Editing a minibinder against a Leisingera DsbA family protein

Target, a DsbA family protein (possibly one domain) from an unclassified Leisingera: MSPKLRKLAAEFPIRVRHRTFVLQDSPAKLAAAFGSAKKTKDVILGHWERCAEHDEGGRISVEGMRRQRFPYPTGLLSAKACKAAELQTGDAGHWVYFDAMQAAHLTENRNIANEGVLLDAARSCGLDAGRLRKDMYSAEVTQLVSQDRQLAAF

Starting binder, 67 residues: QRVTIDIFSSPNTPYPPFDFMTEEDIKKLREKPKNLEEFKEVLKEILKKEEEKSLSAYLKYLVRIEN

The two are predicted to dock like this:
């Protein structure tokens, strides 16, 4: 959550929720979006460069991600992990996990499509990684992700 | 009653580490609205500008009043 949104939520009667939104849910679909996995990664990292223009804290490592040999990570498993974190400790658990997972992705340039990376993020922020693994593959979490996807299509 | 902001983003894109909301925007939210509905509408205008500056099709806000 951005510092200004956090400040706003402290001063006003505002609830800030993160809803997961996934356009491409498989490596094949993601690679096909721009003709190849390489082209897709290059296009998406162009967006990272634009975000990095506002990143005074050095949280976004564009060249670090470019150097990784894995294709640009898909978002479906990490979306499910965020919902699994929400089941543990509500909105606060979701945000704490999302921030840890985003650090693994943006700063550490780890593969957030990898279960091990997602479980490491859970451990780093004090969540129950065993429960997160079970819940992130559950029908309940799959439905929660589907519901957010439908709301985003409005 | 409160205002709920739903932030829709893909976890594999940068959730904006940047914040386009200015101190003037926050002052406007503090001073201009006379009620919760007006507060919601001012907030929607501010967040629409942030969506446009992000230039990301994967970042959307939904702002509503919730009981």
């Amino acid at each position: 959550m951005s510092p200004k949104l956090r400040k706003l939520a402290a001063e006003f009667p505002i609830r800030v929720r993160h809803r997961t939104f996934v356009l491409q849910d498989s490596p094949a679909k993601l690679a096909a979006a721009f003709g190849s996995a390489k082209k897709t990664k290059d296009v998406i990292l162009g967006h990272w460069e634009r975000c990095a223009e506002h990143d005074e804290g050095g949280r976004i490592s564009v060249e670090g991600m470019r150097r990784q040999r894995f294709p640009y990570p898909t978002g479906l498993l990490s979306a499910k992990a965020c919902k699994a974190a929400e089941l543990q400790t509500g909105d606060a658990g979701h945000w704490v996990y999302f921030d840890a997972m985003q650090a693994a992705h943006l700063t550490e340039n780890r593969n957030i499509a990898n279960e091990g990376v997602l479980l490491d993020a859970a451990r780093s922020c004090g969540l129950d990684a065993g429960r997160l693994r079970k819940d992130m593959y559950s029908a309940e979490v799959t439905q929660l992700v589907s519901q957010d996807r439908q709301l985003a299509a409005f | 009653q409160r205002v709920t902001i739903d932030i829709f983003s893909s976890p594999n894109t940068p959730y904006p580490p940047f914040d386009f909301m200015t101190e003037e925007d926050i002052k406007k939210l503090r001073e201009k609205p006379k009620n919760l509905e007006e507060f919601k509408e001012v907030l929607k205008e501010i967040l629409k500008k942030e969506e446009e500056k992000s230039l990301s099709a994967y970042l959307k806000y939904l702002v509503r009043i919730e009981n």

The binder's first strand paired with the target strand running from Ile14 to Thr20. The following binder loop reached among the target's helices, near Trp48, Phe98 and Gln102, while binder helices covered target Leu8 and Phe12. All structures and binding outcomes here are computed predictions, with no affinity measurements behind them.

1. The opening round combined p.Thr4Ile, at a strand position grazing target Arg15, with p.Tyr15Lys, in the loop beside target Met1, Trp95, Phe98 and Gln102. Predicted binding was essentially unchanged, and the starting design stayed. Ile4 leaned on target Arg15 and Lys15 on target Cys51, suggesting that the tyrosine's contacts were replaceable.

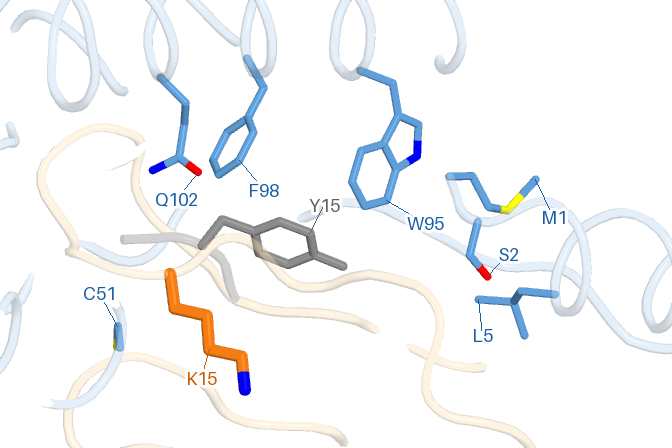
Here p.Tyr15Lys is shown with target Cys51, Trp95, Phe98 and Gln102, the old side chain gray, the new one orange and target residues blue. Dashes in these pictures mark polar contacts in a single prediction; some don't hold up in repeat predictions, and the text doesn't count them.

2. The strand edit p.Asp6Glu lengthened the salt-bridge partner of target Arg19, and p.Leu29His replaced a first-helix leucine touching target Leu8. The pair underperformed in silico. Both contacts survived, although binder Ser9 lost its hydrogen bond to target His18. Polar histidine may have been a poorer neighbor for target Leu8.

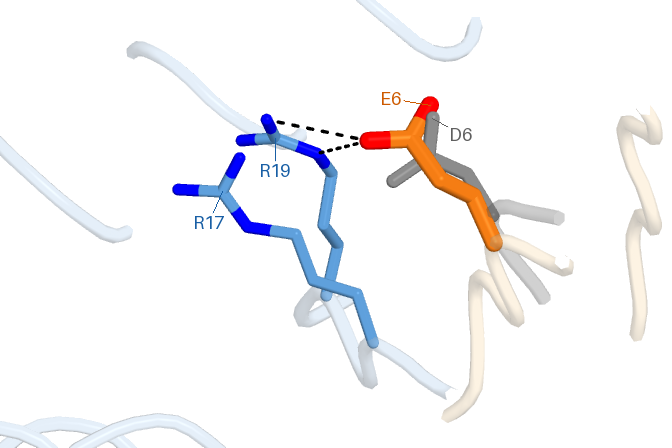
The edit p.Asp6Glu is shown with target Arg17 and Arg19.

3. In the loop, p.Tyr15Asp removed the same aromatic ring, and p.Asp19Ser removed a carboxylate beside target Ser2 and Lys4. The prediction held level. Asp15 hydrogen-bonded to target His47 and Ser19 had no lasting partner, so neither original side chain seemed essential.

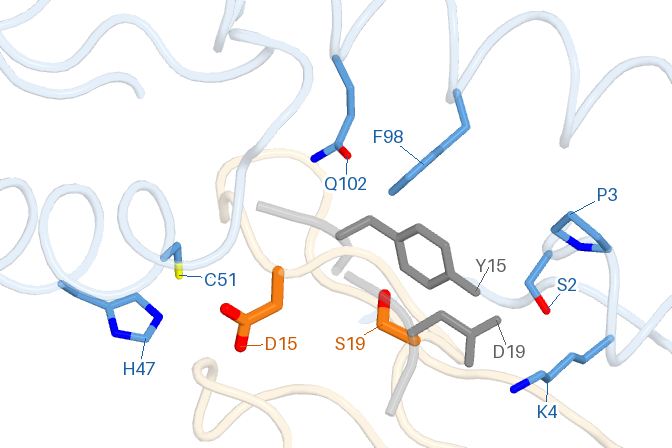
Edits p.Tyr15Asp and p.Asp19Ser appear with target Lys4, His47 and Phe98.

4. The edit p.Val3Arg altered a strand residue backbone-bonded to target Pro13 and Arg15, while p.Asn12Phe replaced a loop residue hydrogen-bonded to target Tyr72, Pro73 and His105. A large predicted loss followed. Phe12 reached target Leu23, Leu30 and Ile44, but the bonds to target Pro73 and His105 vanished, and Arg3 lost target Pro13. Added hydrophobic contact apparently could not repay the lost hydrogen bonds.

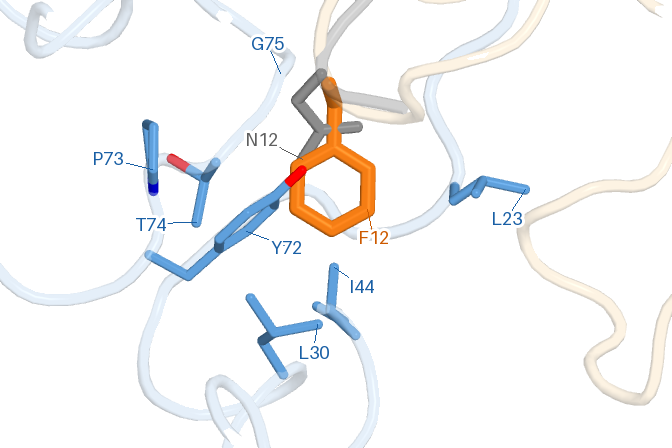
The edit p.Asn12Phe is shown with target Leu23, Ile44, Tyr72 and Pro73.

5. Next, p.Asp6Gln neutralized the strand's partner for target Arg19, and p.Phe39Leu shrank a second-helix residue against target Phe12 and Ile14. Modelled binding stayed about the same. Gln6 hydrogen-bonded to target Arg19, and Leu39 met target Phe12 and Pro13, both plausibly adequate substitutes.

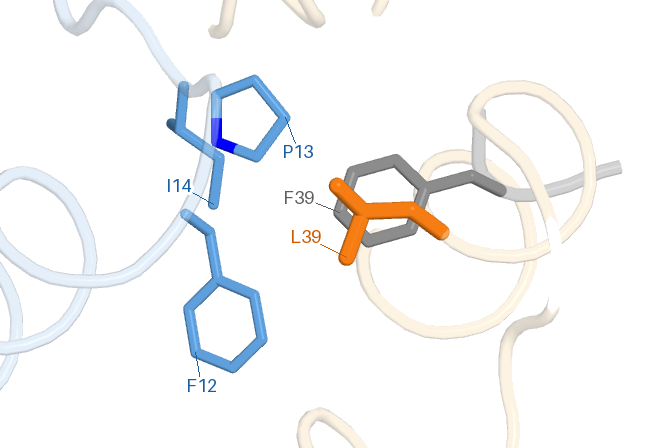
The edit p.Phe39Leu is shown with target Phe12, Pro13 and Ile14.

6. This round paired p.Tyr15Asp, in the loop by target Trp95 and Phe98, with p.Phe39Leu, over target Phe12 and Ile14. There was no appreciable predicted change. Asp15 only brushed target Gln102, while binder Leu43 took up contact with target Ile14, perhaps compensating for the smaller Leu39.

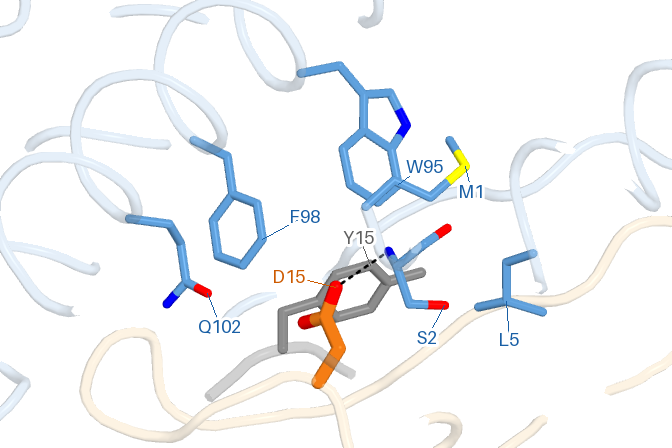
The edit p.Tyr15Asp is shown with target Trp95, Phe98 and Gln102.

7. The edit p.Ile5Leu reshaped a strand side chain touching target Ile14, and p.Arg30Glu reversed a first-helix charge paired with target Glu11. The design tied in silico. Leu5 kept its backbone bonds, and binder Val3 picked up target Ile14. Glu30 faced a like charge without evident cost, suggesting that this salt bridge mattered little.

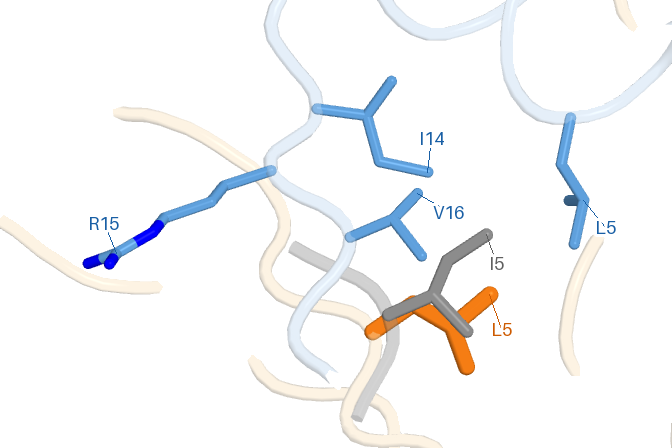
The edit p.Ile5Leu is shown with target Ile14, Arg15 and Val16.

8. Strand residue Arg2, near target Pro13 and Arg15, underwent p.Arg2Ser, while p.Pro14Thr replaced a loop proline against target Trp48, Cys51 and Leu106. The pair was predicted to diminish binding. Ser2 removed a like-charge encounter, but Thr14 merely skimmed target Gln102 and Leu106. Proline's rigid ring may have helped shape the loop.

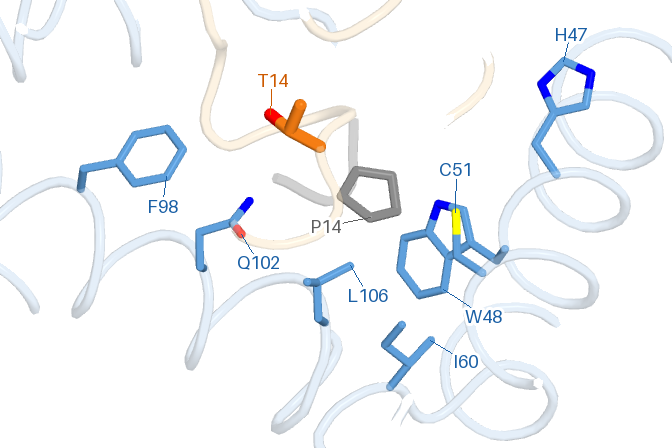
The edit p.Pro14Thr is shown with target Trp48, Cys51 and Leu106.

9. Here p.Asp6Glu, on the strand opposite target Arg19, joined p.Asp19Ser, in the loop by target Ser2 and Lys4. This gave a predicted gain, and both edits were carried forward. Glu6 kept the salt bridge and also reached target Arg17, Ser19 made only glancing contacts, and binder Ser9 and Pro11 met target Phe98. The longer acid may have suited the arginines, but neither edit had helped with its earlier partner, so the credit remained shared.

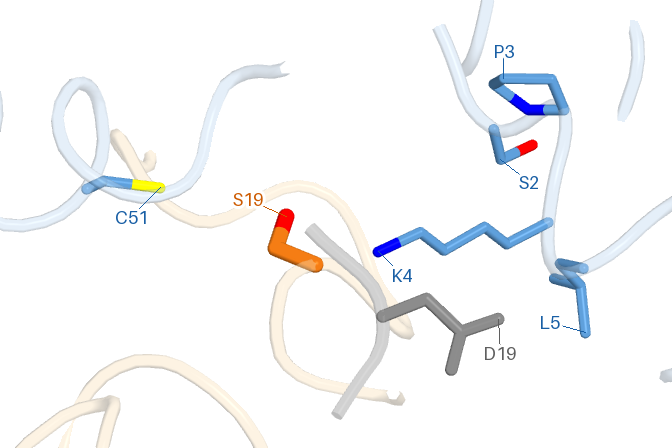
The edit p.Asp19Ser is shown with target Ser2, Lys4 and Cys51.

10. In the loop, p.Pro14Thr replaced a proline now touching target His47 and Trp48, and p.Met21Asp replaced a methionine contacting target Lys4 and Leu8. Against the new best design so far, the modelled interface deteriorated. Thr14 touched target Trp48, Cys51 and Leu106, but Asp21 disengaged, and binder Pro16 and Pro17 lost contacts. An altered loop shape and a charge replacing hydrophobic cover could both have contributed.

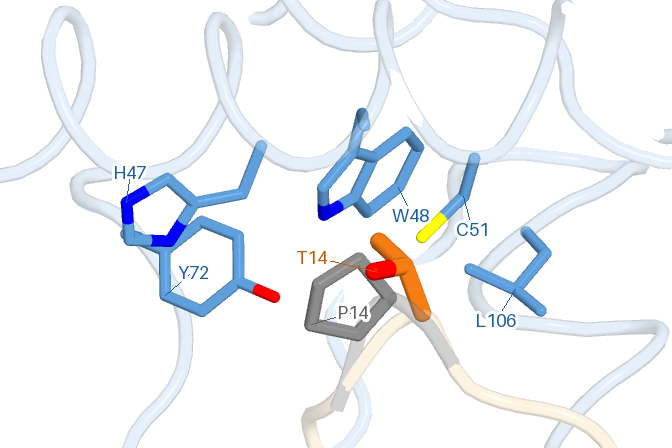
The edit p.Pro14Thr is shown with target His47, Trp48 and Leu106.

11. The edit p.Ile7Arg put a charge on the strand against target Val16, while p.Arg30Met removed the helix's salt bridge to target Glu11. The design was predicted to bind more weakly. Arg7 kept its backbone bonds but left target Val16, and Met30 still touched target Glu11. Since round 7 had tolerated losing that bridge, arginine in a hydrophobic spot was the likelier cause.

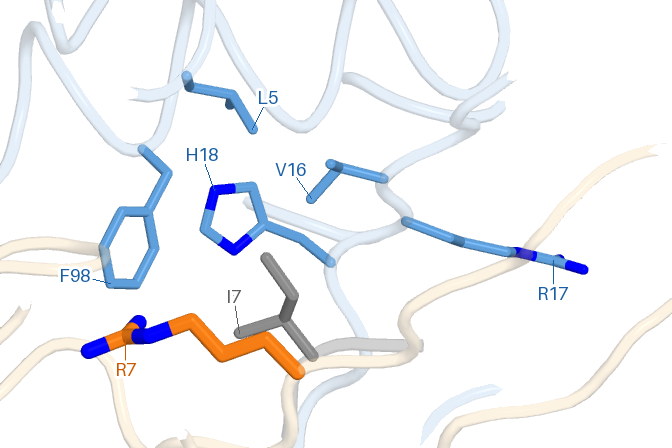
The edit p.Ile7Arg is shown with target Val16, His18 and Phe98.

12. With p.Ser9Gly, the strand gave up a side chain touching target Phe98, and p.Arg30Glu again reversed the helix charge facing target Glu11. Predicted binding hardly moved. Gly9 retained the backbone bonds to target Arg19 and Phe21, probably this position's main job, and Glu30 was again tolerated near the target's acid.

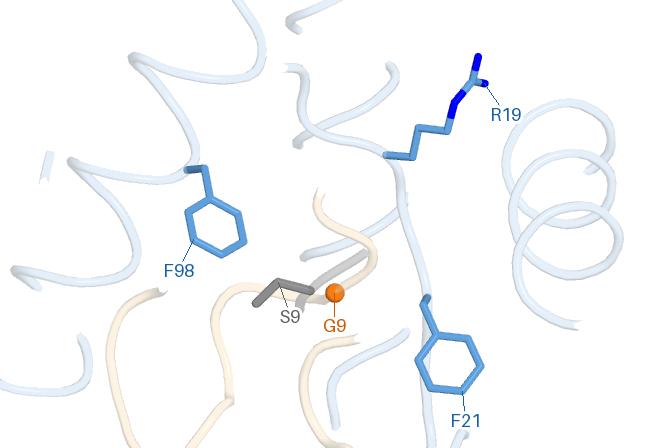
The edit p.Ser9Gly is shown with target Arg19, Phe21 and Phe98.

13. The edit p.Ala57Ile enlarged a loop residue at the fringe of target Phe21 and Leu23, and p.Arg64Thr removed a second-strand charge near target Arg17. The result was a draw in silico. Ile57 remained marginal and Thr64 had no consistent partner, suggesting that both positions were peripheral.

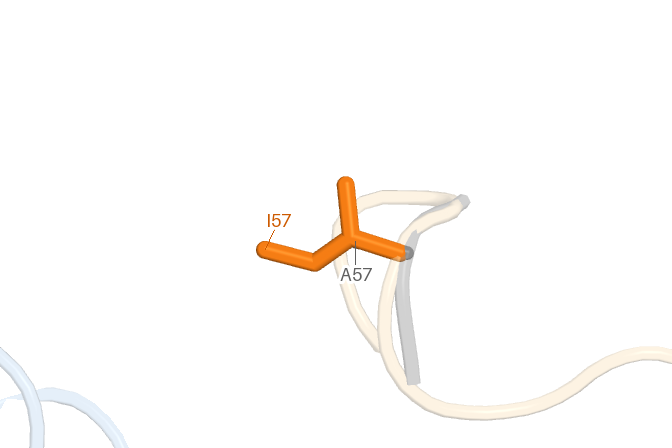
The edit p.Ala57Ile is shown, with no target residue close enough to draw.

14. Strand residue Phe8, against target Arg19, Phe21, Leu151 and Ala152, underwent p.Phe8Leu, alongside p.Leu43Asp at a second-helix position without persistent target contact. The design underperformed severely in silico. It could not be placed reliably on the target, so contacts offered no explanation. Aspartate may have disturbed the binder's own hydrophobic packing, although the edits were not separated.

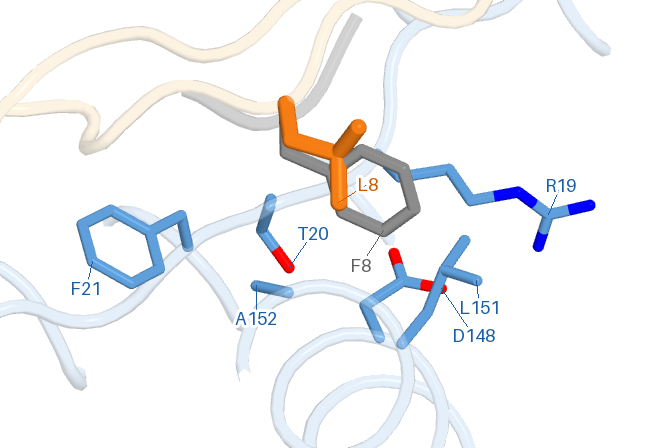
The edit p.Phe8Leu is shown with target Arg19, Phe21, Leu151 and Ala152.

15. The edit p.Ser9Gln lengthened the strand side chain by target Phe98, and p.Ile26Val trimmed a first-helix residue lightly touching target Leu8 and Phe12. A predicted loss resulted. Gln9 hydrogen-bonded to target His18 and Val26 met target Phe12, but binder Pro11 left target Cys82 and Phe98 for Thr20 and Ala79. Glutamine's bulk may have displaced the loop.

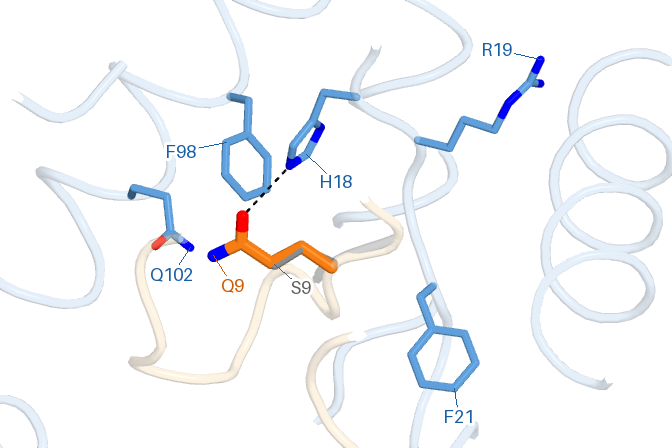
The edit p.Ser9Gln is shown with target His18, Phe21 and Phe98.

16. The strand received p.Val3Tyr, opposite target Pro13 and Arg15, and p.Ile5Trp, against target Ile14. The modelled interface deteriorated sharply. Backbone pairing persisted, both rings touched target Ile14, and Trp5 also reached target Leu5 and Leu8. The contacts did not explain so large a loss, though crowding was plausible.

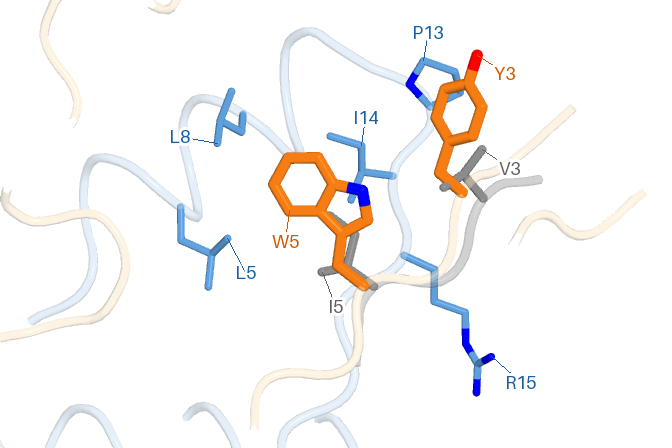
Edits p.Val3Tyr and p.Ile5Trp appear with target Leu5, Leu8 and Ile14.

17. The edit p.Phe8Asn removed the strand's ring from target Arg19, Phe21, Leu151 and Ala152, while p.Phe18Ile replaced a loop residue then lying against target Leu5 and Leu8. The pair outperformed the best design so far in silico and was carried forward. The binder shifted: Asn8 kept target Phe21 and Ala152, Ile18 met target Cys51 and His54, and binder Ser9 regained its hydrogen bond to target His18. Smaller side chains may have allowed better seating, though neither edit was tested alone.

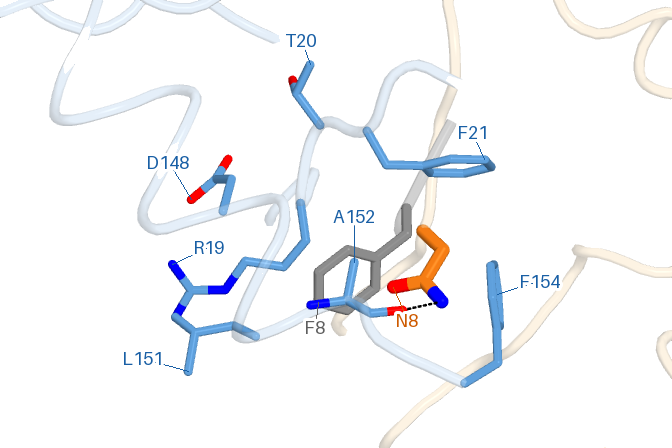
The edit p.Phe8Asn is shown with target Arg19, Phe21 and Ala152.

18. In the loop, p.Tyr15Ala removed a ring now against target His47, and p.Ser19Ile enlarged the neighbor of target Lys4. Together they were predicted to diminish binding. Ala15 scarcely reached target His47, Ile19 touched target Met1 and Lys4, and binder Met21 stopped resting against that lysine. Earlier tolerance at position 15 pointed toward isoleucine's bulk, although alanine and the shifted pose left doubt.

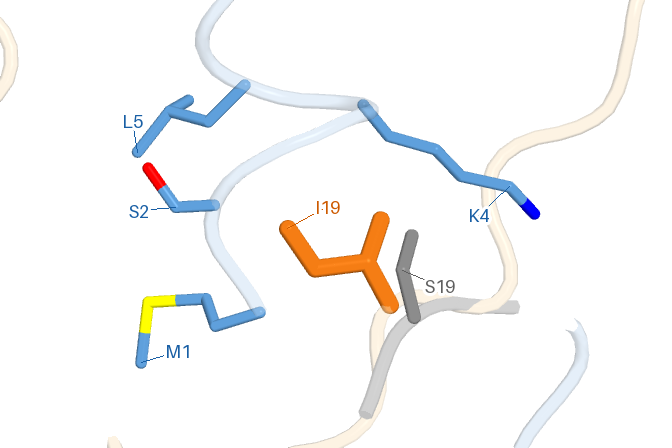
The edit p.Ser19Ile is shown with target Met1, Ser2 and Lys4.

19. The edit p.Ser10Leu replaced a loop serine hydrogen-bonded to the backbone of target Phe21, and p.Ile26Lys charged a helix position against target Lys7 and Phe12. The design was predicted to bind far more weakly. Lys26 formed a salt bridge with target Glu11, but Leu10 could not make serine's hydrogen bond, and binder Asn8 lost target Phe21. Loosening at the strand's end was a plausible cause, though the lysine could also have contributed.

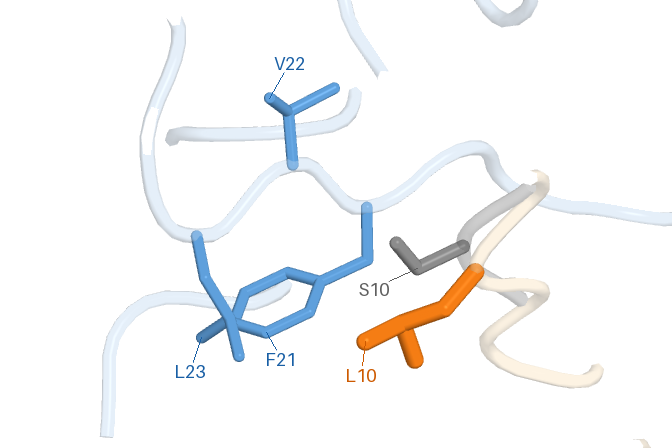
The edit p.Ser10Leu is shown with target Phe21, Val22 and Leu23.

The best design came from round 17 and carried p.Asp6Glu, p.Phe8Asn, p.Phe18Ile and p.Asp19Ser. It far outperformed the start in silico, with a confidently modelled interface.

Final binder: QRVTIEINSSPNTPYPPISFMTEEDIKKLREKPKNLEEFKEVLKEILKKEEEKSLSAYLKYLVRIEN

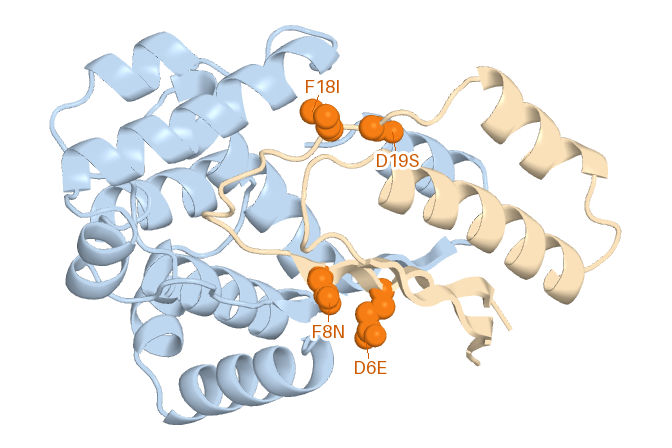
The final complex shows the target in pale blue, the binder in pale orange and the side chains that differ from the start as orange spheres.

The predictions favor a binder whose positions 3, 5, 7 and 9 pair through their backbones with target Arg15, Arg17, Arg19 and Phe21. Along that strand they favor modest aliphatic side chains at 3, 5 and 7, a small residue at 9, and glutamate at 6 facing target Arg19. In the binder loop, they favor Ser10 and Asn12 for hydrogen bonding, proline at 14 and hydrophobic Met21 against target Leu8. Glu6 with Ser19, and Asn8 with Ile18, are supported as pairs.

The binder's helices appear to need hydrophobic cover for target Phe12, while positions 30, 57 and 64 look permissive, as did 15 in the starting pose. With the caveat that every edit had a partner, the predictions argue against aromatics or arginine at 3, 5 and 7, bulk at 9, 10, 12 and 19, and acids at 21 and 43.